User: The target is an MmcQ/YjbR family DNA-binding protein from Enterobacterales.

Target sequence: MTNSDLLTYCMSKPGAEQSVHSDWKATQIKSNGVLFAMVHEVKGRPAVSLKSTPALAELLREEHNDIFPSQHLNKSHWSTLYLDGSLKDSQIYYLVDASFDQIATVK

Starting nanobody, numbered sequentially: EVQLVESGGGVVQPGGSLRLSCAASGFTLSDNLMYWYRQAAGIERELIASIFKTGYIAYVDSVKGRFTISRDNSENTMYLQMNSLRAEDTGLYYCARTEFSLKRRLGFKFYWGQGTLVTVSS

This is the structural model for those sequences.
């Protein structure tokens, strides 16, 4: 999937707002002021940075070559993944939703 | 054993309504991130709606304002109320549970029902 496809999916989340972080050349997506996704490029490839528990992040990185620690965000909770690699769209959608769930509150 | 059973599909005219049900067993529905997907002939399954553990709900643009997802935790059942149906809504509708296992090397888990057919025709 492309950065545009991923951005559209992130913006479907309740309260999602986007802004550009010019220094990192990244689009930040926040819900109620809390970051859950950052869409950018790594080595010229489309990528997204997502939040998870440290336990999940460790297993994801161990089991998937396309998932690695975030360069800019807290490395224990934030992983970066390539959008054009071996991960299927349904797996990427799940990881976005898991990240949103980390910052979501009960309505 | 995890099971998901969709029901409530049928034939309806454009502009009509249907209510789909997803009965879950073998797990607690409200403890999980749950989805509605649909699949038209010759097309990959399309995510259309999600309900989060916290009760937050998200819709894709094509169904927003026409479809309403809900759940009844006492019945361990998720619903999709579909209003203002259109021909392009025709397809097989699935509820789904998706997760990543914390047990090593089991990876992503996708649990699907058998689907319920929705046909919108004049």
């Amino acid at each position: 999937m492309t950065n545009s496809d991923l951005l559209t999916y992130c913006m479907s989340k309740p309260g999602a707002e986007q802004s550009v972080h010019s220094d990192w050349k990244a689009t930040q997506i926040k819900s109620n002021g809390v970051l859950f996704a950052m869409v950018h490029e790594v080595k010229g490839r489309p990528a997204v940075s997502l939040k998870s528990t440290p336990a999940l992040a460790e297993l994801l990185r161990e089991e998937h070559n396309d998932i690695f620690p975030s360069q800019h965000l807290n490395k224990s909770h934030w992983s970066t993944l390539y959008l054009d690699g071996s991960l299927k769209d349904s797996q990427i959608y799940y990881l976005v939703d898991a990240s949103f769930d980390q910052i979501a509150t009960v309505k | 054993e995890v099971q998901l059973v969709e029901s409530g599909g049928g034939v309806v005219q454009p502009g009509g309504s249907l209510r789909l049900s997803c009965a879950a067993s073998g797990f607690t529905l409200s403890d999980n991130l749950m989805y509605w997907y649909r699949q038209a002939a010759g097309i990959e399954r399309e995510l259309i709606a999600s309900i989060f553990k916290t009760g937050y709900i998200a819709y894709v643009d094509s169904v927003k304002g026409r479809f309403t997802i809900s759940r009844d935790n006492s019945e361990n059942t998720m619903y999709l109320q579909m209003n203002s149906l259109r021909a392009e809504d025709t397809g097989l509708y699935y509820c789904a549970r998706t997760e990543f296992s914390l047990k090593r090397r089991l990876g992503f888990k996708f649990y699907w029902g058998q689907g319920t057919l929705v046909t919108v025709s004049s």

Model: All structures and outcomes here are computed predictions, and none has been confirmed by experiment.

User: The first trial makes the binder mutations p.Arg104His and p.Phe108Tyr. What happens?

Model: In CDR3, Arg104 forms a salt bridge with target Glu62, and Phe108 nestles among target His64, Gln91, Tyr94 and Leu95. Computed binding goes down sharply, so the starting design remains the template. No reliable pose emerges, and either the lost charge or the added hydroxyl could be responsible.

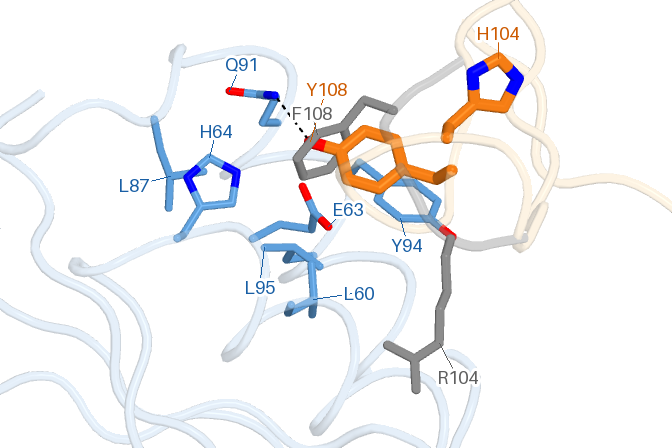
Binder p.Arg104His and p.Phe108Tyr, with old side chains gray, new ones orange, and target residues including His64 and Tyr94 blue. Each close-up shows one of several predicted models, with close polar atoms joined by dashes; the text goes by what most predictions agree on, which may be fewer bonds.

User: What about p.Gly55Val with p.Arg105Lys?

Model: Gly55 in CDR2 grazes target Lys107, while the backbone of Arg105 in CDR3 hydrogen-bonds to target Glu63. The pair is predicted to be harmless, but is not kept. Val55 brushes target Pro14, and Lys105 retains the bond, plausibly because it needs only the backbone.

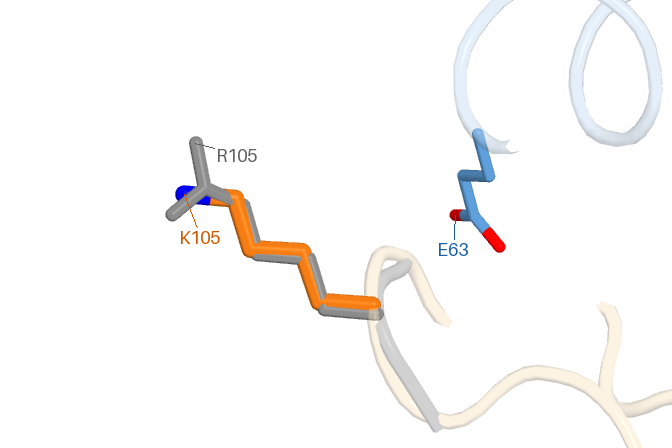
Binder p.Arg105Lys beside target Glu63.

User: And p.Phe108Ser alone?

Model: This removes the ring lying against target His64, Gln91, Tyr94 and Leu95. The variant ranks far worse, with no dependable pose. Serine is probably too small and polar to fill that space between helices.

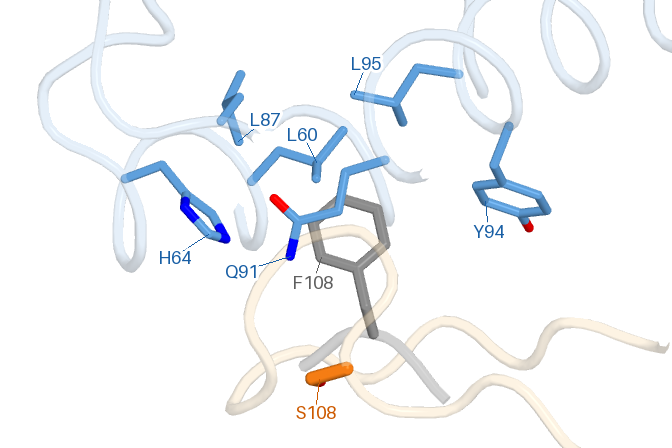
Binder p.Phe108Ser, laid onto the earlier pose, near target His64, Tyr94 and Leu95.

User: How do p.Gly55Leu and p.Tyr56Arg fare?

Model: Gly55 makes little contact, but Tyr56 rests against target Pro14, Phe100, Ala104, Thr105 and Lys107, hydrogen-bonding to Thr105. The pair is predicted to be severely damaging. No convincing complex forms, perhaps because the aromatic ring is lost, though leucine may contribute.

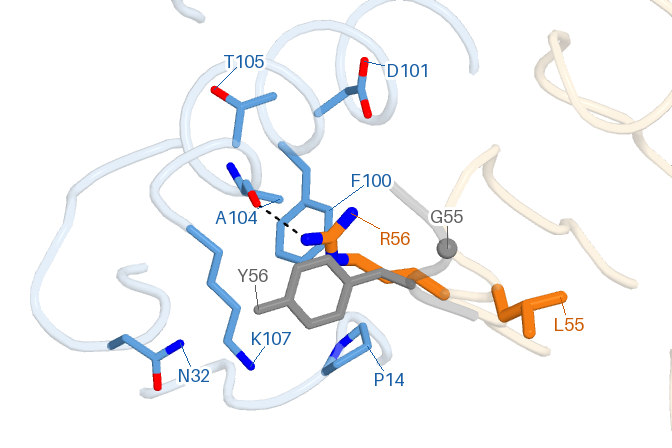
Binder p.Gly55Leu and p.Tyr56Arg near target Pro14, Phe100 and Thr105.

User: What do p.Tyr35Leu and p.Glu99Arg do?

Model: Tyr35 in CDR1 touches and hydrogen-bonds to target Asp97, and Glu99 in CDR3 skims target Tyr94. This variant comes out far behind in the prediction. Its placement is uncertain, and this trial cannot separate the mutations.

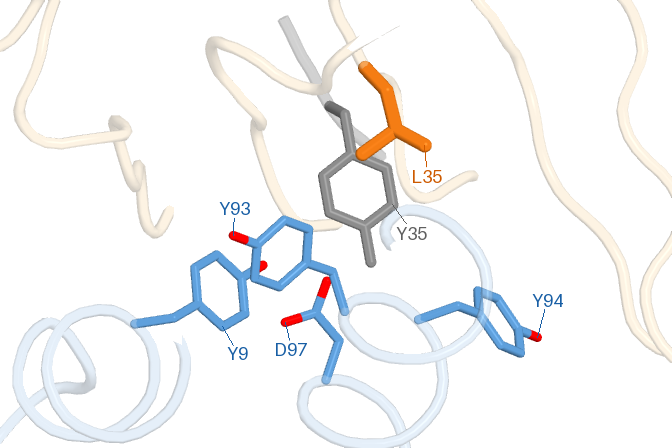
Binder p.Tyr35Leu near target Tyr94 and Asp97.

User: What about p.Thr54Ala?

Model: Thr54 in CDR2 leans on Ala104, Thr105 and Val106 in the target's tail. Computed binding goes up, and this becomes the template. Ala54 has no stable target contact, so contacts alone do not explain the gain.

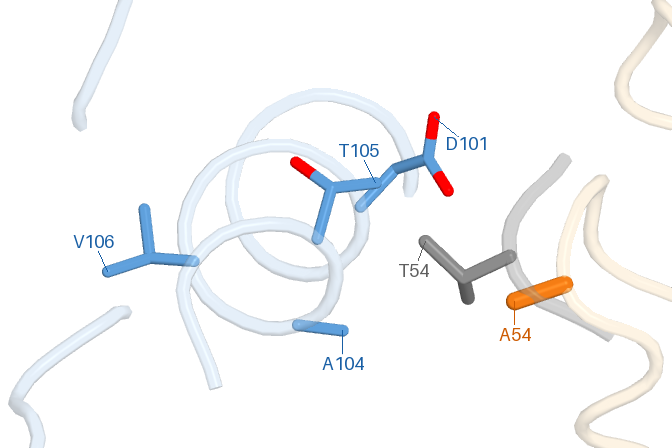
Binder p.Thr54Ala near target Ala104, Thr105 and Val106.

User: And p.Phe52Tyr with p.Thr98Val?

Model: Phe52 in CDR2 sits against target Lys13, Asp97, Phe100 and Asp101, and Thr98 in CDR3 against target Tyr94. The pair ranks worse and is dropped. Both positions keep their partners, and Tyr52 adds hydrogen bonds to target Lys13 and Asp97. Those bonds may not repay the cost of burying a hydroxyl, or valine may be at fault.

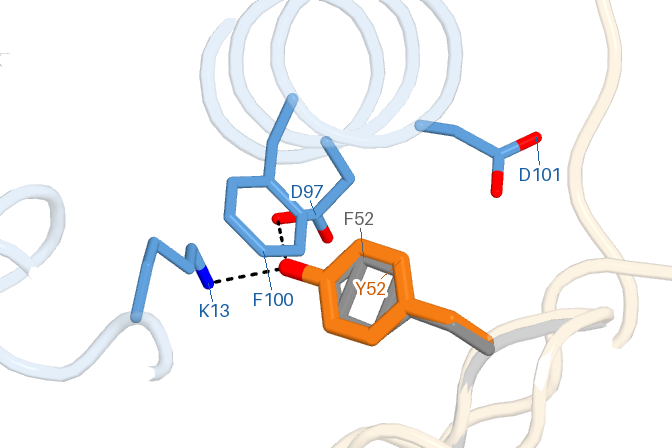
Binder p.Phe52Tyr among target Lys13, Asp97, Phe100 and Asp101.

User: What does p.Leu102Gly do?

Model: Leu102 in CDR3 meets Leu56 and Leu59 on a target helix. The mutation is predicted to be harmful. Glycine only grazes target Leu59, so lost hydrophobic packing is the likely cost.

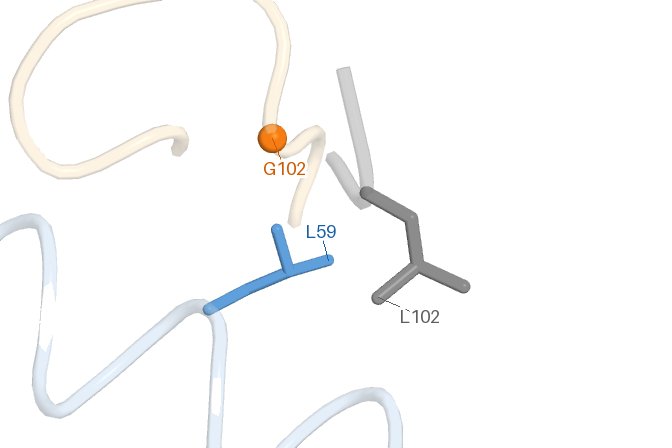
Binder p.Leu102Gly near target Leu59, with the old binder laid onto the new pose.

User: How about p.Lys53Thr and p.Ile57Thr?

Model: In CDR2, Lys53 forms a salt bridge with target Asp101, and Ile57 lightly touches target Pro14. The pair comes out ahead in the prediction and becomes the template. Thr53 hydrogen-bonds to target Asp101 through both backbone and side chain, Thr57 stays peripheral, and binder Leu33 gains contact with target Ala98 and Asp101. A shorter residue at 53 may seat the binder closer, though neither mutation is tested alone.

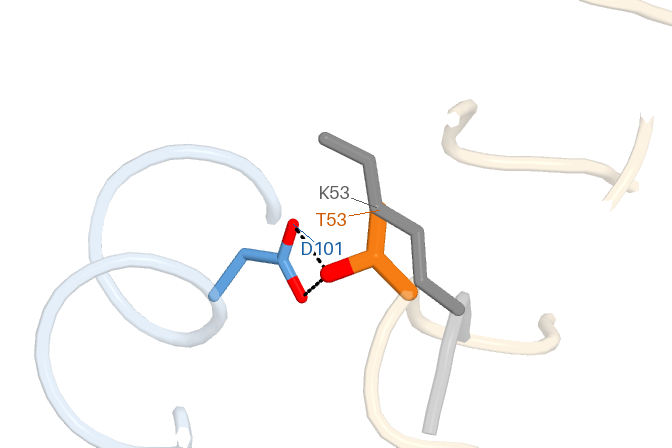
Binder p.Lys53Thr beside target Asp101.

User: What happens with p.Tyr35Ile?

Model: Tyr35 still hydrogen-bonds to target Asp97. Its replacement is predicted to be tolerated, leaving the template unchanged. Ile35 contacts target Tyr94, while binder Ser50 bonds to target Asp97 and binder Thr98 to target Tyr94, which may compensate.

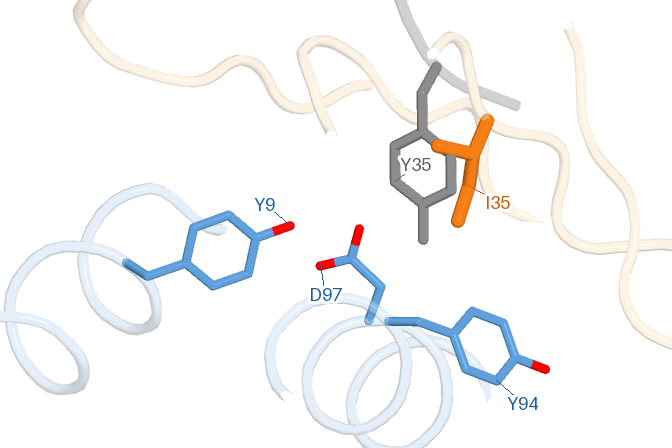
Binder p.Tyr35Ile near target Tyr9, Tyr94 and Asp97.

User: And p.Thr53Ser with p.Ser101Tyr?

Model: Thr53 holds target Asp101, while Ser101 in CDR3 just reaches target Leu59. Computed binding goes down steeply, and no trustworthy pose results. Losing threonine's methyl group or adding tyrosine's bulk could each matter.

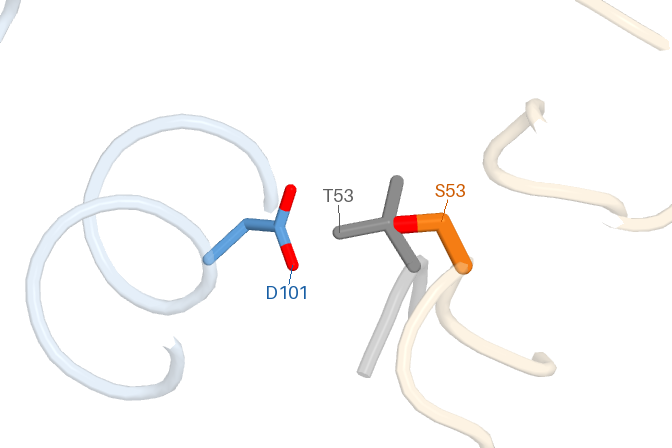
Binder p.Thr53Ser beside target Asp101.

User: What about p.Phe52Val and p.Phe100Tyr?

Model: Phe52 contacts target Lys13, Asp97, Phe100 and Asp101. The binder's own Phe100, in CDR3, covers target Leu56, Leu59, Leu60 and His64, with a backbone bond to target Tyr94. The pair ranks about the same and is not adopted. Val52 loses target Lys13 and Asp97, while Tyr100 keeps its packing and adds hydrogen bonds to target Glu63 and His64. Gain and loss may cancel.

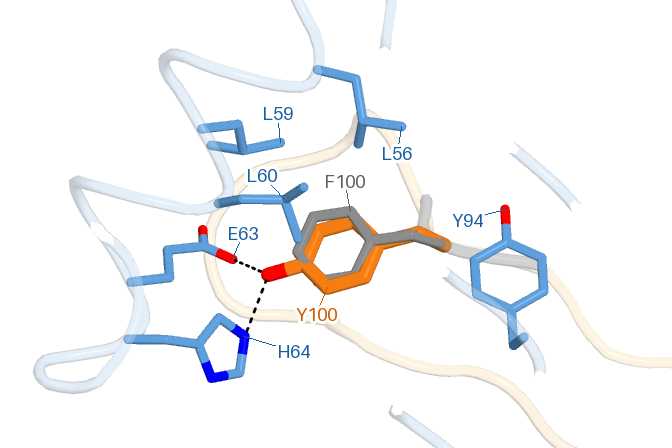
Binder p.Phe100Tyr near target Leu59, Glu63 and His64.

User: How does p.Ser101Asn fare?

Model: Ser101 has only glancing contact with target Leu59. The variant comes out behind in the prediction. Asn101 finds no lasting partner, and binder Phe100 loses target His64, which suggests a shift in the loop.

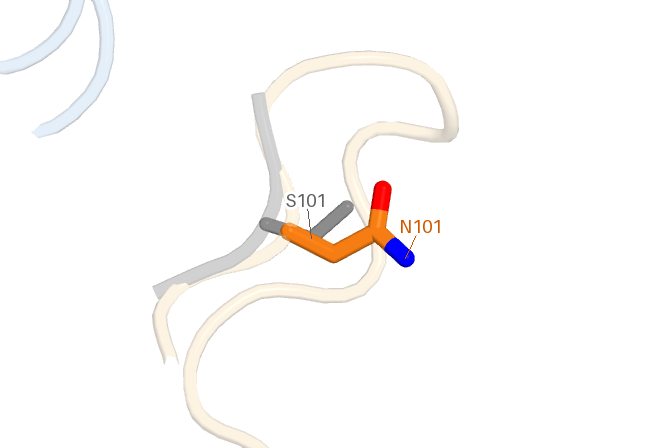
Binder p.Ser101Asn, with no target residue close enough to draw.

User: What of p.Leu33Ile with p.Ala54Ser?

Model: Leu33 in CDR1 lies along target Tyr94, Asp97, Ala98 and Asp101, while Ala54 skims target Asp101, Ala104 and Thr105. Computed binding is essentially unchanged, and the template stays. Ile33 keeps only the two aspartates. Ser54 touches target Val106 and bonds through its backbone to target Asp101, possibly offsetting that loss.

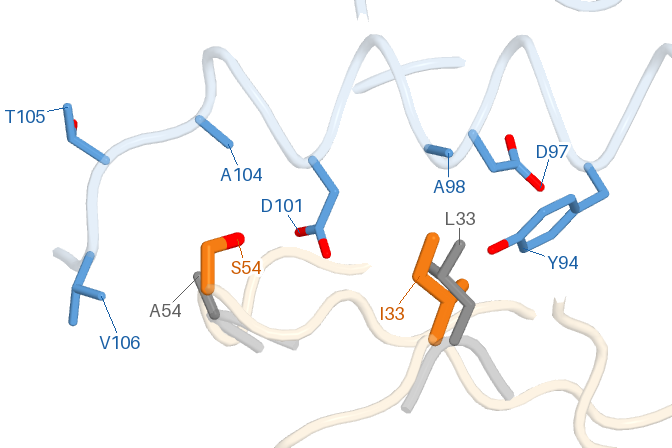
Binder p.Leu33Ile and p.Ala54Ser near target Asp97, Asp101 and Val106.

User: And p.Tyr35Val with p.Phe52Gln?

Model: Both original rings contact target Asp97, with Phe52 also reaching target Lys13, Phe100 and Asp101. The pair is predicted to be very harmful, yielding no clear pose. Removing both rings may leave too little support against this helix.

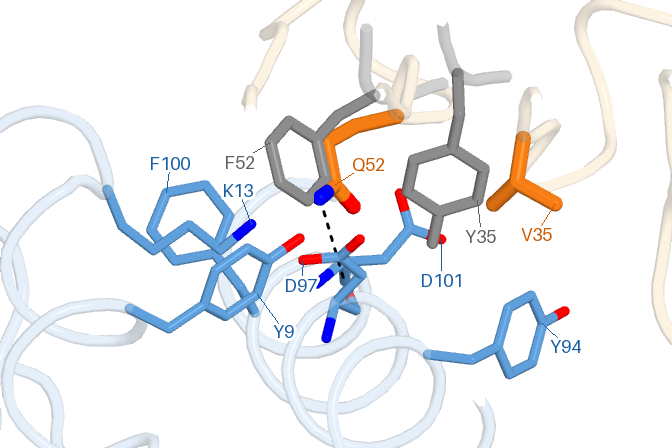
Binder p.Tyr35Val and p.Phe52Gln near target Lys13, Asp97 and Phe100.

User: What do p.Leu33Ile and p.Phe110Tyr do?

Model: Leu33 touches target Tyr94, Asp97, Ala98 and Asp101, and Phe110 in CDR3 rests on target Ser90 and Gln91. The pair ranks better and becomes the template. Ile33 again keeps only the aspartates, while Tyr110 hydrogen-bonds to target Gln91. A hydroxyl plausibly suits that polar spot, but its effect is not isolated.

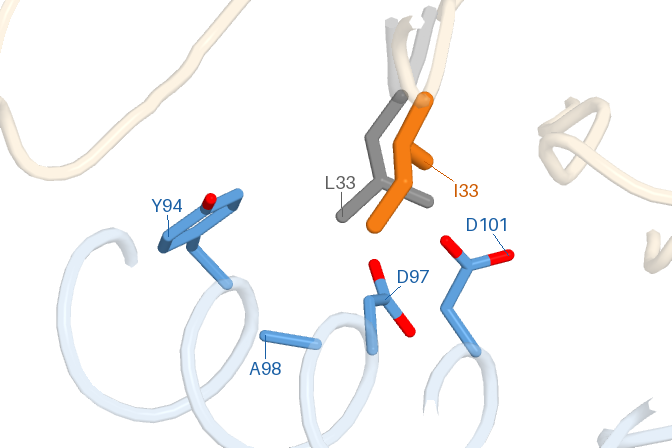
Binder p.Leu33Ile near target Tyr94, Asp97, Ala98 and Asp101.

User: How about p.Tyr35Ala and p.Ala54Arg?

Model: Tyr35 bonds to target Asp97, and Ala54 faintly contacts Asp101 and the tail of the target. This variant ranks much worse, without a credible pose. A cavity at 35 or crowding at 54 could explain it.

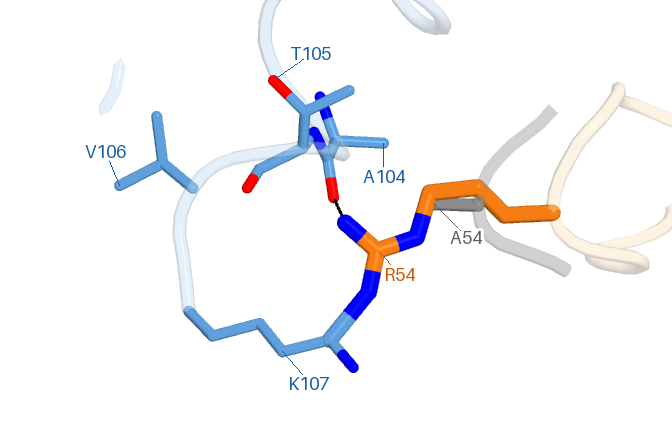
Binder p.Ala54Arg near target Ala104 through Lys107.

User: And p.Tyr35Leu by itself?

Model: Tyr35 supplies both packing and a hydrogen bond to target Asp97. The mutation is predicted to be highly damaging, and no reliable complex emerges. Since isoleucine is tolerated on an earlier template, the lost bond is unlikely to be the whole reason; side-chain shape or the changed surroundings may matter.

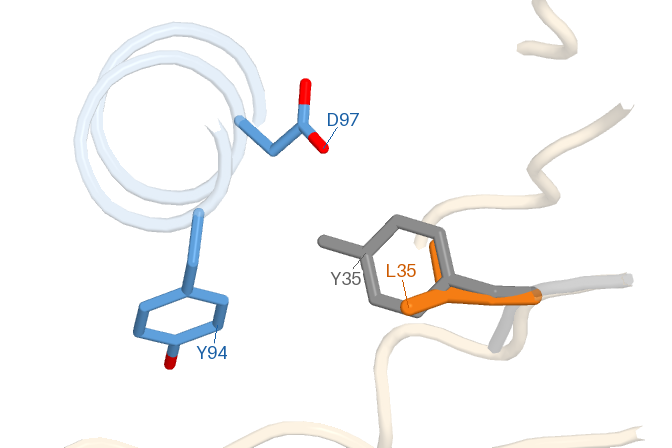
Binder p.Tyr35Leu, laid onto the earlier pose, near target Tyr94 and Asp97.

User: What happens with p.Phe52Leu and p.Tyr110Ile?

Model: Phe52 spans target Lys13, Asp97, Phe100 and Asp101, and Tyr110 bonds to target Gln91. Computed binding goes down greatly. Leu52 loses target Lys13, and Ile110 gives up the bond, merely brushing target Ser90. Weakening two separate patches may be too costly.

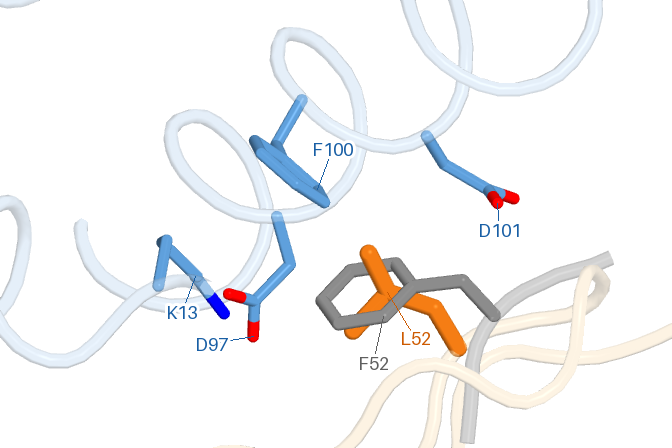
Binder p.Phe52Leu among target Lys13, Asp97, Phe100 and Asp101.

User: Which design ranks best overall?

Model: The template carrying p.Leu33Ile, p.Lys53Thr, p.Thr54Ala, p.Ile57Thr and p.Phe110Tyr. It ranks far better than the start, with a confidently predicted interface.

Final sequence: EVQLVESGGGVVQPGGSLRLSCAASGFTLSDNIMYWYRQAAGIERELIASIFTAGYTAYVDSVKGRFTISRDNSENTMYLQMNSLRAEDTGLYYCARTEFSLKRRLGFKYYWGQGTLVTVSS

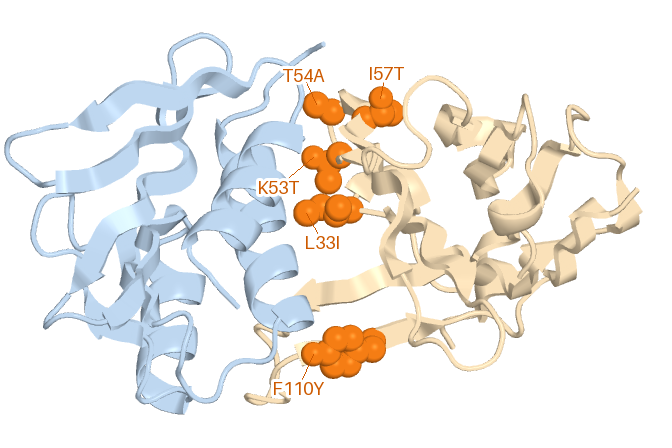
The final complex, with the target pale blue, the binder pale orange and the changed side chains as orange spheres.

User: What does this target want from a binder?

Model: The predictions favor large hydrophobic CDR3 side chains: binder Phe100 and Leu102 over target Leu56 and Leu59, and binder Phe108 against target His64, Tyr94 and Leu95. They also favor aromatic binder residues Tyr35, Phe52 and Tyr56 around target Asp97, Phe100 and the tail. Hydroxyls appear useful where binder Thr53 meets target Asp101 and binder Tyr110 meets target Gln91, although each arrives with a second mutation. At binder position 54, small alanine is preferred to threonine.

In the binder, the predictions argue against sharply shrinking Leu102 or Phe108, placing leucine at 35 or asparagine at 101, and removing two interface rings at once. Extra hydrogen bonds alone do not ensure better computed binding, so the favored approach is to preserve the hydrophobic packing and adjust the polar contacts around it.